A histidine, set in a loop among small glycine and alanine residues, is the landmark of this site on the target, a metal-binding protein. The binder was a 71-residue minibinder. All structures and effects described here were computed, with each predicted complex judged at its interface; none was measured.

Target sequence: MNRYTYPLMLSATLMLGSATALAEMPEEATLYKHPQCGCCDEYASFLEEETGVDVTIVETVDLEPIKADAGVPHGLGACHTIEMGNYVIEGHVPLMALQKLFEERPDVDGVGLAGMPVGTPGMPGEQQAPYEVYTFTDGKGTPFMTL

Starting binder: NEEFFELLDLYFYDAFSEEALEQLRPLVEAEDLDGIIEFAADYFRENDILYGSDKTLAAQLEMIFKQVFNQ

Predicted starting complex, target first:
């Protein structure tokens, strides 16, 4: 007569298969911009289209206190600064860097990309140089991703 | 050429101080791309300005230079 059962094998296998899902993106973001800077709206649209985040635009004439409080390094600054989840996004950071950020969730203040390079989201044209994305904390940057 | 400095403001935001822009001016007037790149790279290192690698900085300055001087 059959006196033993193997109840445990089915449940463990199914649970492992779902652990590699896409990184969860935040539901909301705030984009601070100077009123006269027109280049930021296309990046906001890119974020909403590609991540599903709801972007609130806040116009301010003085971005420097926001960047200082956010820990943005000198040189990475742009005419906007984004708060998304518990991170600051500075400049036209590509989708792959955002995906890595929210998948790994490193203990940093944010990520940034200097200079509005052609070929980044919101900047039409073909890429001319590598996109060097940095993490930053308290005004100090560390290489994060090169695209 | 004032167009060069307008594009610097656009692509570099406030990375260059007024004093740095004054030092760049004779290099721009001489159309000295290598001098412009060397100055900017040294300036960013000396002042802890994070923009990217020297290659990324040079590529951006070359793009601005070509746009202004049609090279």
């Amino acid at each position: 007569m059959n006196r033993y059962t193997y109840p445990l094998m089915l449940s463990a296998t199914l649970m492992l298969g779902s652990a590699t899902a896409l990184a969860e993106m935040p539901e909301e973001a705030t984009l601070y911009k100077h009123p006269q800077c027109g280049c930021c709206d296309e990046y906001a649209s890119f974020l909403e289209e590609e991540t599903g985040v709801d972007v609130t635009i806040v116009e301010t004439v003085d971005l420097e206190p926001i960047k200082a409080d956010a820990g943005v390094p000198h040189g990475l600054g742009a005419c906007h600064t984004i708060e998304m989840g518990n991170y600051v996004i500075e400049g036209h950071v590509p989708l792959m860097a955002l995906q890595k950020l929210f998948e790994e969730r490193p203990d940093v203040d944010g990520v940034g990309l200097a200079g509005m390079p052609v070929g980044t989201p919101g900047m039409p044209g073909e890429q001319q140089a590598p996109y060097e994305v940095y993490t930053f904390t308290d005004g100090k940057g560390t290489p994060f991703m090169t695209l | 050429n004032e167009e060069f400095f307008e594009l610097l403001d656009l692509y570099f935001y406030d990375a260059f101080s007024e004093e740095a822009l004054e030092q760049l001016r004779p290099l721009v007037e001489a159309e000295d791309l290598d001098g412009i790149i060397e100055f900017a790279a040294d300036y960013f290192r000396e002042n802890d300005i994070l923009y990217g690698s020297d290659k990324t900085l040079a590529a951006q300055l070359e793009m601005i230079f070509k746009q202004v001087f049609n090279q």

At the start, the binder's Asp14, Ile49 and Leu50 met that histidine, His74, while its Leu10 and Tyr11 lay against target Met116. Each design was built on and compared with the reference, the best design so far. Replaced residues always belong to the binder, and the residues they touch to the target.

The first design changed isoleucine 49 to leucine and lysine 55 to leucine. Ile49 had rested on His74, and Lys55 had no steady partner. Affinity was estimated to be lower than the reference's. Leu49 added Gly75 and Leu55 grazed Ala129, but the binder shifted and its Leu50 lost a backbone hydrogen bond to His74, a possible cause.

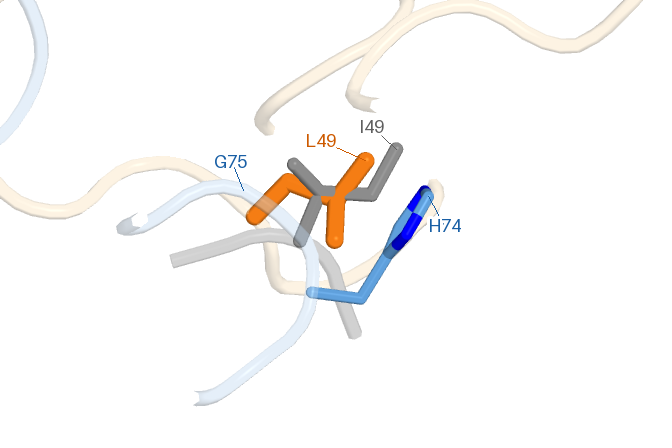
Isoleucine 49 (gray, old) to leucine (orange, new), with target His74 and Gly75 in blue. The close-ups each come from a single predicted structure, whose polar contacts are dashed; the text counts only contacts that most of the models share.

Aspartate 48 to phenylalanine came with isoleucine 49 to glutamine. Both old residues had touched His74, Asp48 only lightly. All told, this design was predicted to bind more weakly. It could not be placed reliably on the target, so contacts offered no explanation.

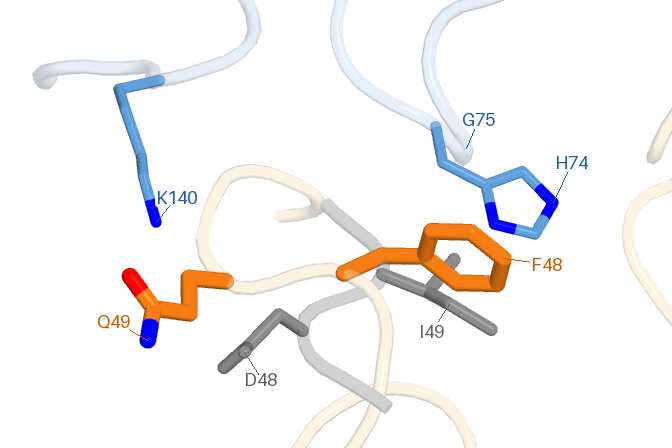
Aspartate 48 to phenylalanine and isoleucine 49 to glutamine, laid onto the earlier pose beside target His74, Gly75 and Lys140.

Next came tyrosine 13 to alanine and aspartate 48 to isoleucine. Tyr13 had lain against Lys67, Gly77, Ala78 and Cys79, while Asp48 brushed His74. The computed verdict was a large impairment. No dependable pose emerged; losing the broad aromatic ring was a plausible, though not isolated, cause.

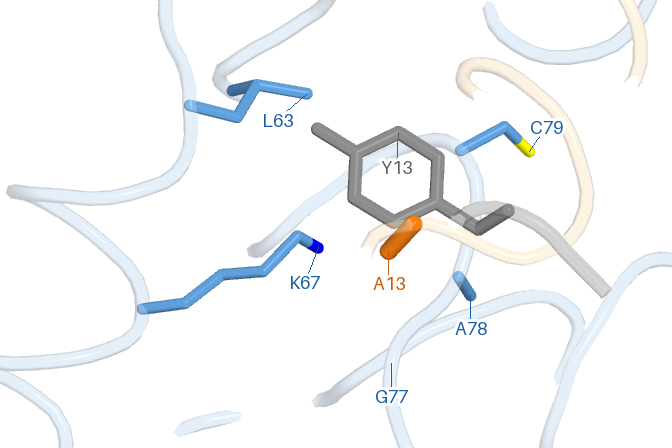
Tyrosine 13 to alanine, with target Leu63, Lys67 and Gly77 through Cys79.

Isoleucine 49 to lysine, alone, put a charge where a hydrophobic side chain had met His74. It weakened predicted binding. Lys49 only skimmed His74 and Gly75 and the binder moved, suggesting that this spot preferred nonpolar packing.

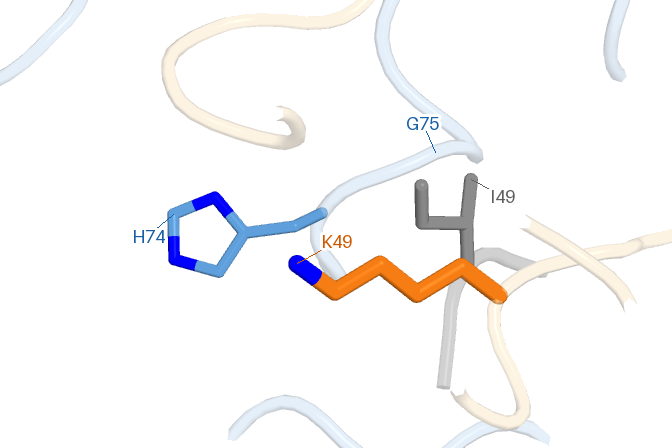
Isoleucine 49 to lysine, with target His74 and Gly75.

Tyrosine 11 to phenylalanine was paired with leucine 50 to tyrosine. Tyr11 had touched Met116; Leu50 had nestled among Pro73, Leu76, Tyr134 and Gly141, bonding backbone to backbone with His74 and Leu76. The pair greatly hindered modelled binding. The pose was uncertain, so crowding by the larger ring at 50 remained a guess.

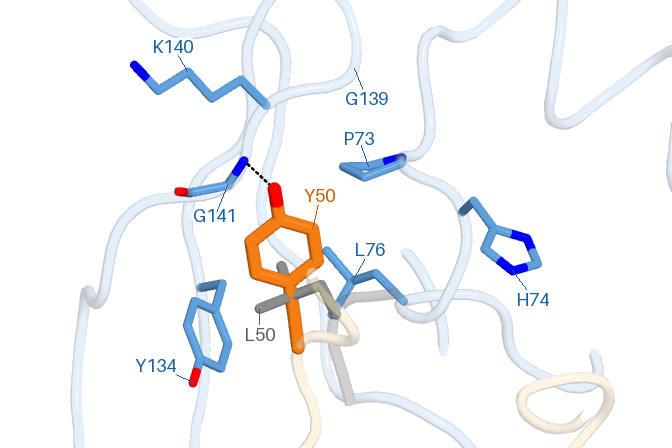
Leucine 50 to tyrosine, with target Pro73, Leu76, Tyr134 and Gly141.

Alanine 15 to glycine, at the edge of His74 and Gly75, accompanied glutamate 31 to arginine, which had no steady contact. Together they weakened predicted binding. Gly15 grazed only His74, and Arg31 found no partner. Added loop flexibility or the charge reversal may have mattered.

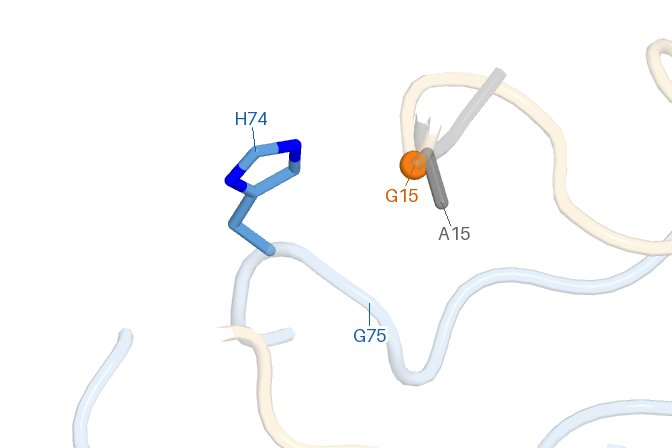
Alanine 15 to glycine, with target His74 and Gly75.

Another design combined aspartate 14 to leucine with glycine 52 to serine. Asp14 had sat near the like-charged Glu64, its backbone bonded to His74; Gly52 had brushed Glu132 and Tyr134. Estimated affinity fell below the reference's. Leu14 met Glu64 and His74, and Ser52 bonded to the Ala114 backbone, but the binder shifted and its Leu10, Ile49 and Leu50 lost contacts, perhaps outweighing those gains.

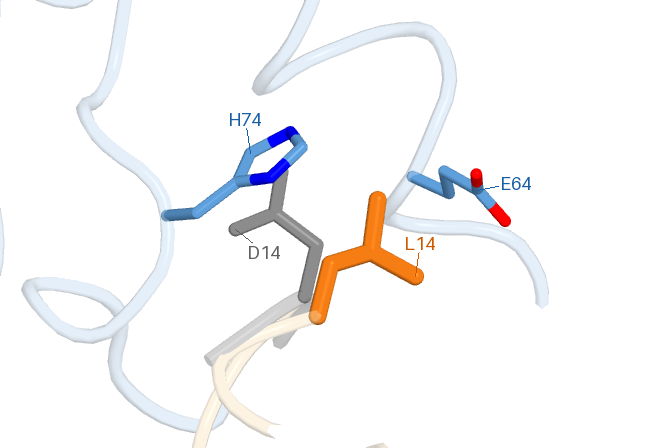
Aspartate 14 to leucine near target Glu64 and His74, with the old binder laid onto the new pose.

Alanine 15 to leucine was tried with glutamine 60 to serine. Ala15 had bordered His74 and Gly75, and Gln60 had hydrogen-bonded to the Gly115 backbone. Overall, the design was expected to bind far more weakly. Its placement was unresolved; leucine may have been too bulky, or serine too short.

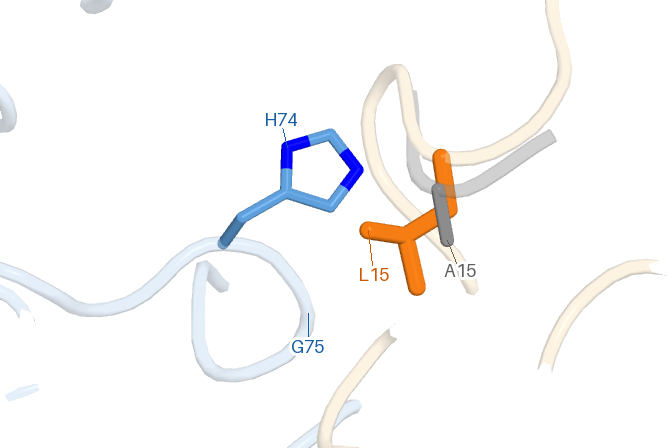
Alanine 15 to leucine, with target His74 and Gly75.

Isoleucine 49 to leucine returned, now with methionine 63 to glutamine. Ile49 had leaned on His74, while Met63, in the fourth helix, scarcely reached Val118. The prediction was a probable improvement, and this became the reference. In a shifted pose, Leu49 covered His74 and Gly75, and Gln63 packed against Val118 and hydrogen-bonded to the Met116 and Val118 backbones. An amide suits exposed backbone, which may explain the gain, although neither replacement was tested alone.

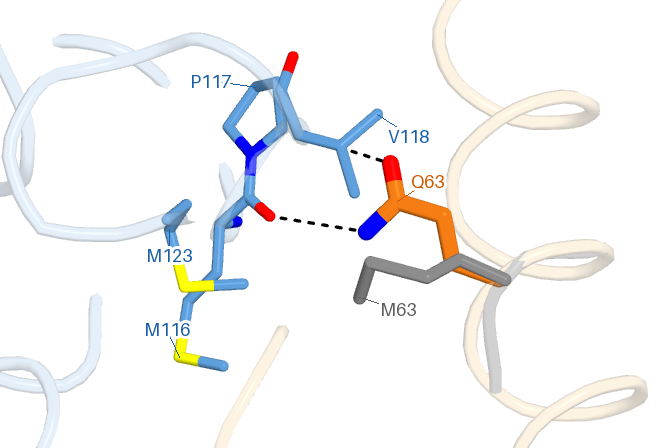
Methionine 63 to glutamine near target Met116 through Val118, with the old binder laid onto the new pose.

Tyrosine 13 to glycine removed a side chain that now lay against target Leu63, Glu64 and Lys67 and bonded to the backbones of the first two. The replacement weakened computed binding. Gly13 hardly reached Glu64, presumably unable to stand in for either ring or hydroxyl.

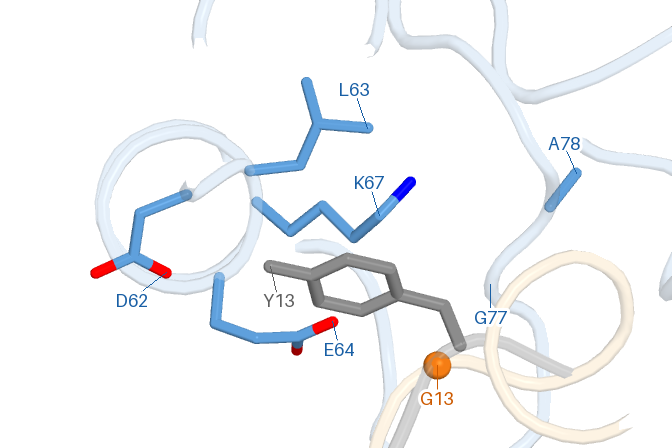
Tyrosine 13 to glycine, with target Leu63, Glu64 and Lys67.

Tyrosine 13 to proline altered the same contacts with the target helix. For this binder, it was predicted to hinder binding. Pro13 settled on Gly77 and Ala78 instead, suggesting that rigidity was no substitute for tyrosine's reach.

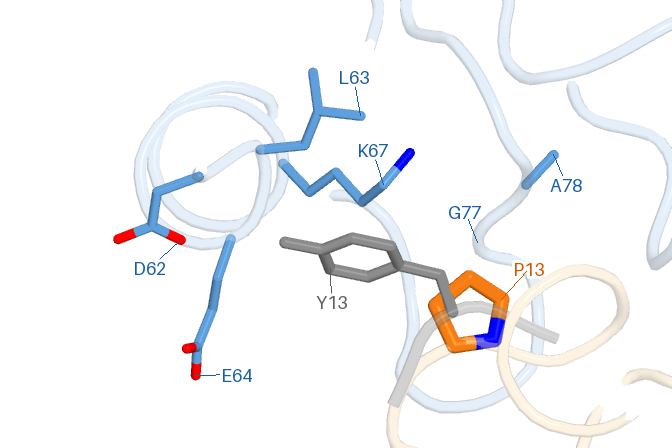
Tyrosine 13 to proline, with target Leu63, Glu64, Gly77 and Ala78.

Phenylalanine 12 to tyrosine, against Gly115, joined alanine 59 to valine, on the fringe of Gln128 and Ala129. The pair strengthened modelled binding and was carried forward. Tyr12 extended to Ala114, Val59 packed against Gln128, and the binder's Tyr11 and Tyr13 gained backbone bonds to Gly115 and Gly77, respectively. Modestly larger side chains apparently tightened the fit, though their shares could not be separated.

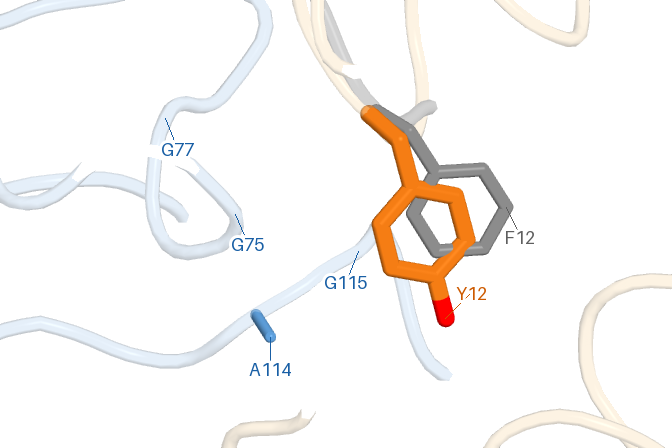
Phenylalanine 12 to tyrosine, with target Gly75, Gly77, Ala114 and Gly115.

Aspartate 14 to histidine changed only the acidic residue near Glu64. Affinity was estimated to exceed the reference's, and the replacement was kept. His14 made a backbone hydrogen bond to His74 and probably relieved charge repulsion. Removing the charge had not sufficed in the earlier Leu14 design, which also carried Ser52.

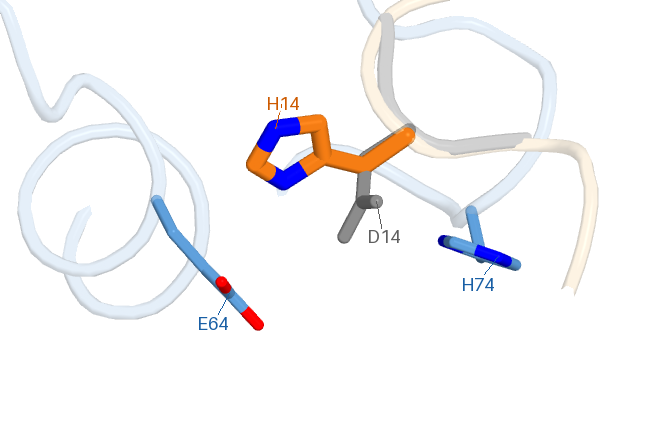
Aspartate 14 to histidine, with target Glu64 and His74.

Alanine 15 to tyrosine and lysine 55 to phenylalanine enlarged residues that had grazed His74 and Gln128, respectively. All told, predicted binding was far weaker. Tyr15 bonded to the backbone of Gly75 through Gly77 and Phe55 met Ala129, but binder Leu10 and Tyr11 lost their backbone bonds to Cys79 and Gly115, seemingly a poor trade.

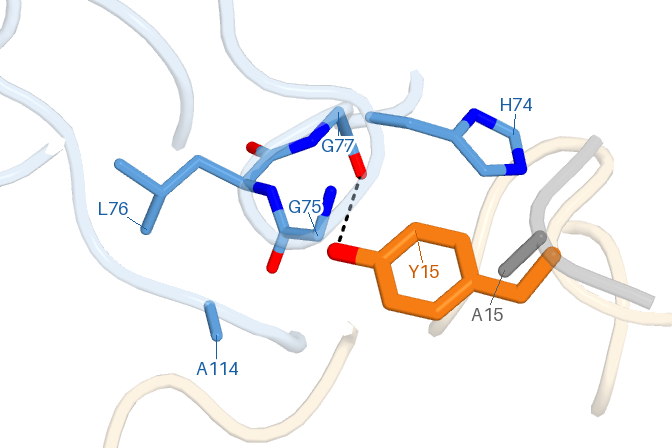
Alanine 15 to tyrosine, with target His74 through Gly77.

Alanine 15 to histidine came with glutamine 63 to lysine. Ala15 had skirted His74, and Gln63 had bonded to the Met116 and Val118 backbones. A large impairment was predicted. His15 bonded to Gly75, while Lys63 kept only its packing on Val118. Binder Leu10 and Tyr11 again lost their backbone bonds, so either replacement could have been responsible.

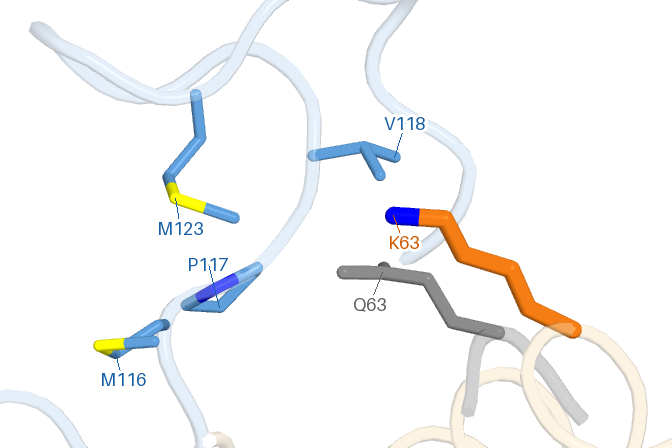
Glutamine 63 to lysine, with target Met116, Pro117, Val118 and Met123.

Glycine 52 to isoleucine accompanied threonine 56 to histidine. The Gly52 backbone had bonded to Tyr134, and Thr56 had lightly touched Ala129, Pro130 and Glu132. The replacements sharply weakened computed binding. Ile52 met Ala114 instead, and His56 lodged against Pro117, Ala129 and Tyr131. The added bulk may have displaced binder Leu10 and Tyr11, whose backbone bonds disappeared.

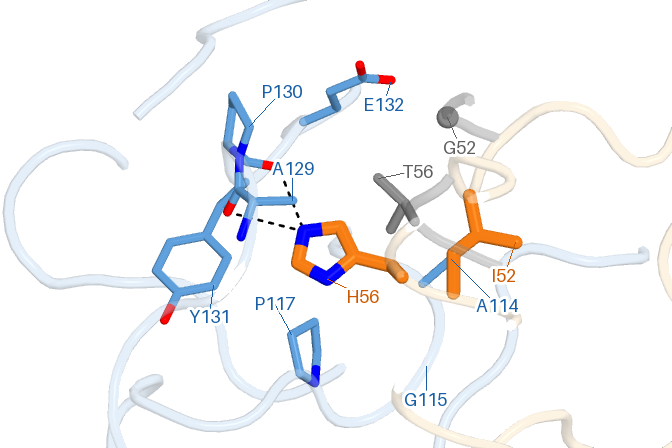
Threonine 56 to histidine and glycine 52 to isoleucine, with target Ala114, Pro117 and Ala129 through Glu132.

Leucine 10 to methionine was combined with threonine 56 to serine. Leu10 had held Cys79 through packing and a backbone bond, while Thr56 skimmed Ala129, Pro130 and Glu132. The pair was about neutral for predicted binding and was not kept. Met10 brushed Cys37, Ala78, Cys79 and Met116, and Ser56 stayed near Ala129 and Pro130. The contacts did not explain why the lost bond cost so little.

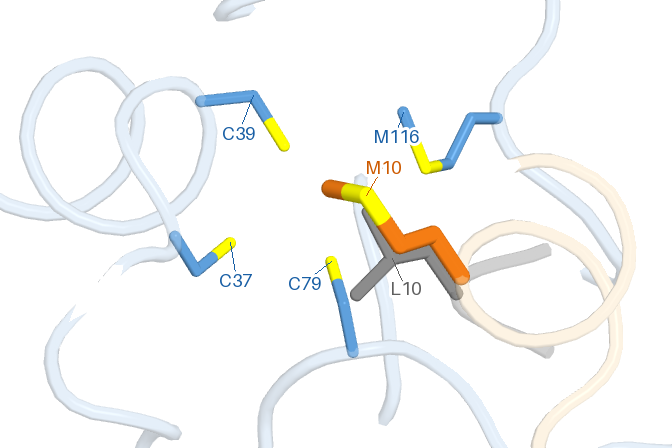
Leucine 10 to methionine, with target Cys37, Cys39, Cys79 and Met116.

Aspartate 48 to threonine, at the margin of His74, went with threonine 56 to tyrosine, beside Ala129, Pro130 and Glu132. They greatly weakened modelled binding. Thr48 had no steady partner; Tyr56 bonded to the Ala114 backbone and pressed on Pro117, Ala129 and Tyr131. Binder Tyr51 lost Pro73, Gly75 and Leu76, perhaps displaced by the new ring.

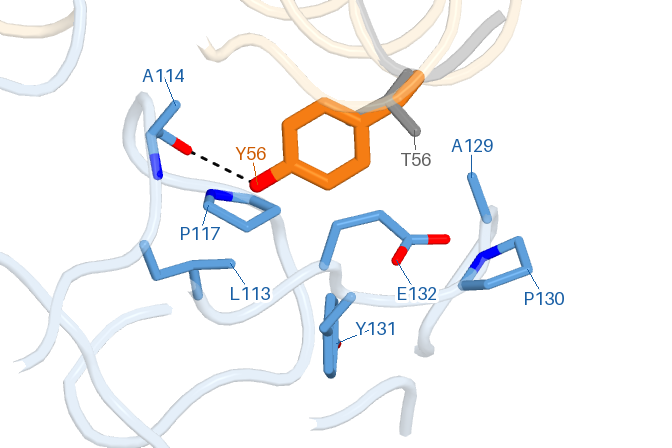
Threonine 56 to tyrosine, with target Ala114, Pro117, Ala129 and Tyr131.

Histidine 14 to aspartate and leucine 49 to isoleucine restored two starting residues. His14 had bonded to His74, and Leu49 had covered His74 and Gly75. Estimated affinity was far below the reference's. Ile49 kept both partners, but Asp14 again faced Glu64. Repulsion probably contributed, given the earlier single replacement at 14.

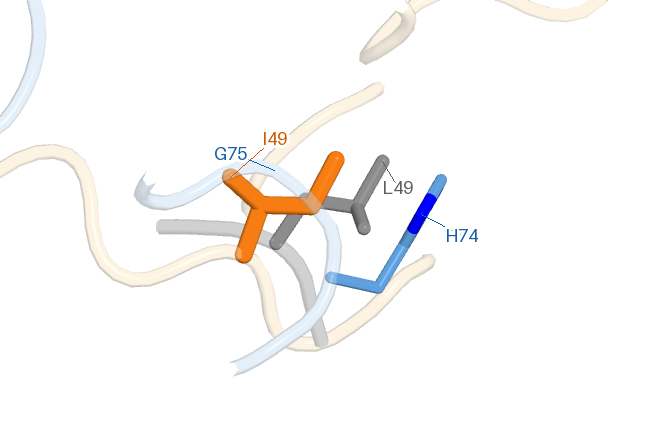
Leucine 49 to isoleucine, with target His74 and Gly75.

The best design was therefore the one that introduced His14, also carrying Tyr12, Leu49, Val59 and Gln63. It was predicted to bind far better than the start, with a confidently modelled interface.

Final binder: NEEFFELLDLYYYHAFSEEALEQLRPLVEAEDLDGIIEFAADYFRENDLLYGSDKTLAVQLEQIFKQVFNQ

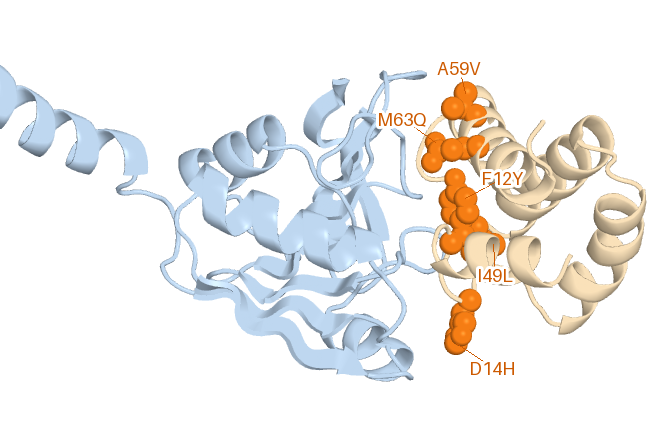
The final complex, with the target pale blue, the binder pale orange and the side chains changed from the start as orange spheres.

The predictions favored a binder that engaged the target's exposed backbone. Binder residues 10 to 14 carried one part of the interface: Leu10 and Tyr11 bonded to Cys79 and Gly115, Tyr12 covered Ala114 and Gly115, Tyr13 reached the target helix with ring and hydroxyl, and His14 met His74. In the other part, nonpolar Leu49 and aromatic Tyr51 lay on the His74 loop, the Gly52 and Ser53 backbones bonded to Tyr134 and Glu132, compact Val59 met Gln128 and Ala129, and the amides of Gln60 and Gln63 bonded to the backbone around Met116.

They disfavored an acid at binder position 14, lysine at 49 and loss of the ring at 13. On evidence from paired replacements only, they also favored keeping Ala15, Leu50, Gly52, both glutamines and a small residue at 56. Bulky side chains at 15 and 56 could make new contacts, but those designs gave up established ones elsewhere.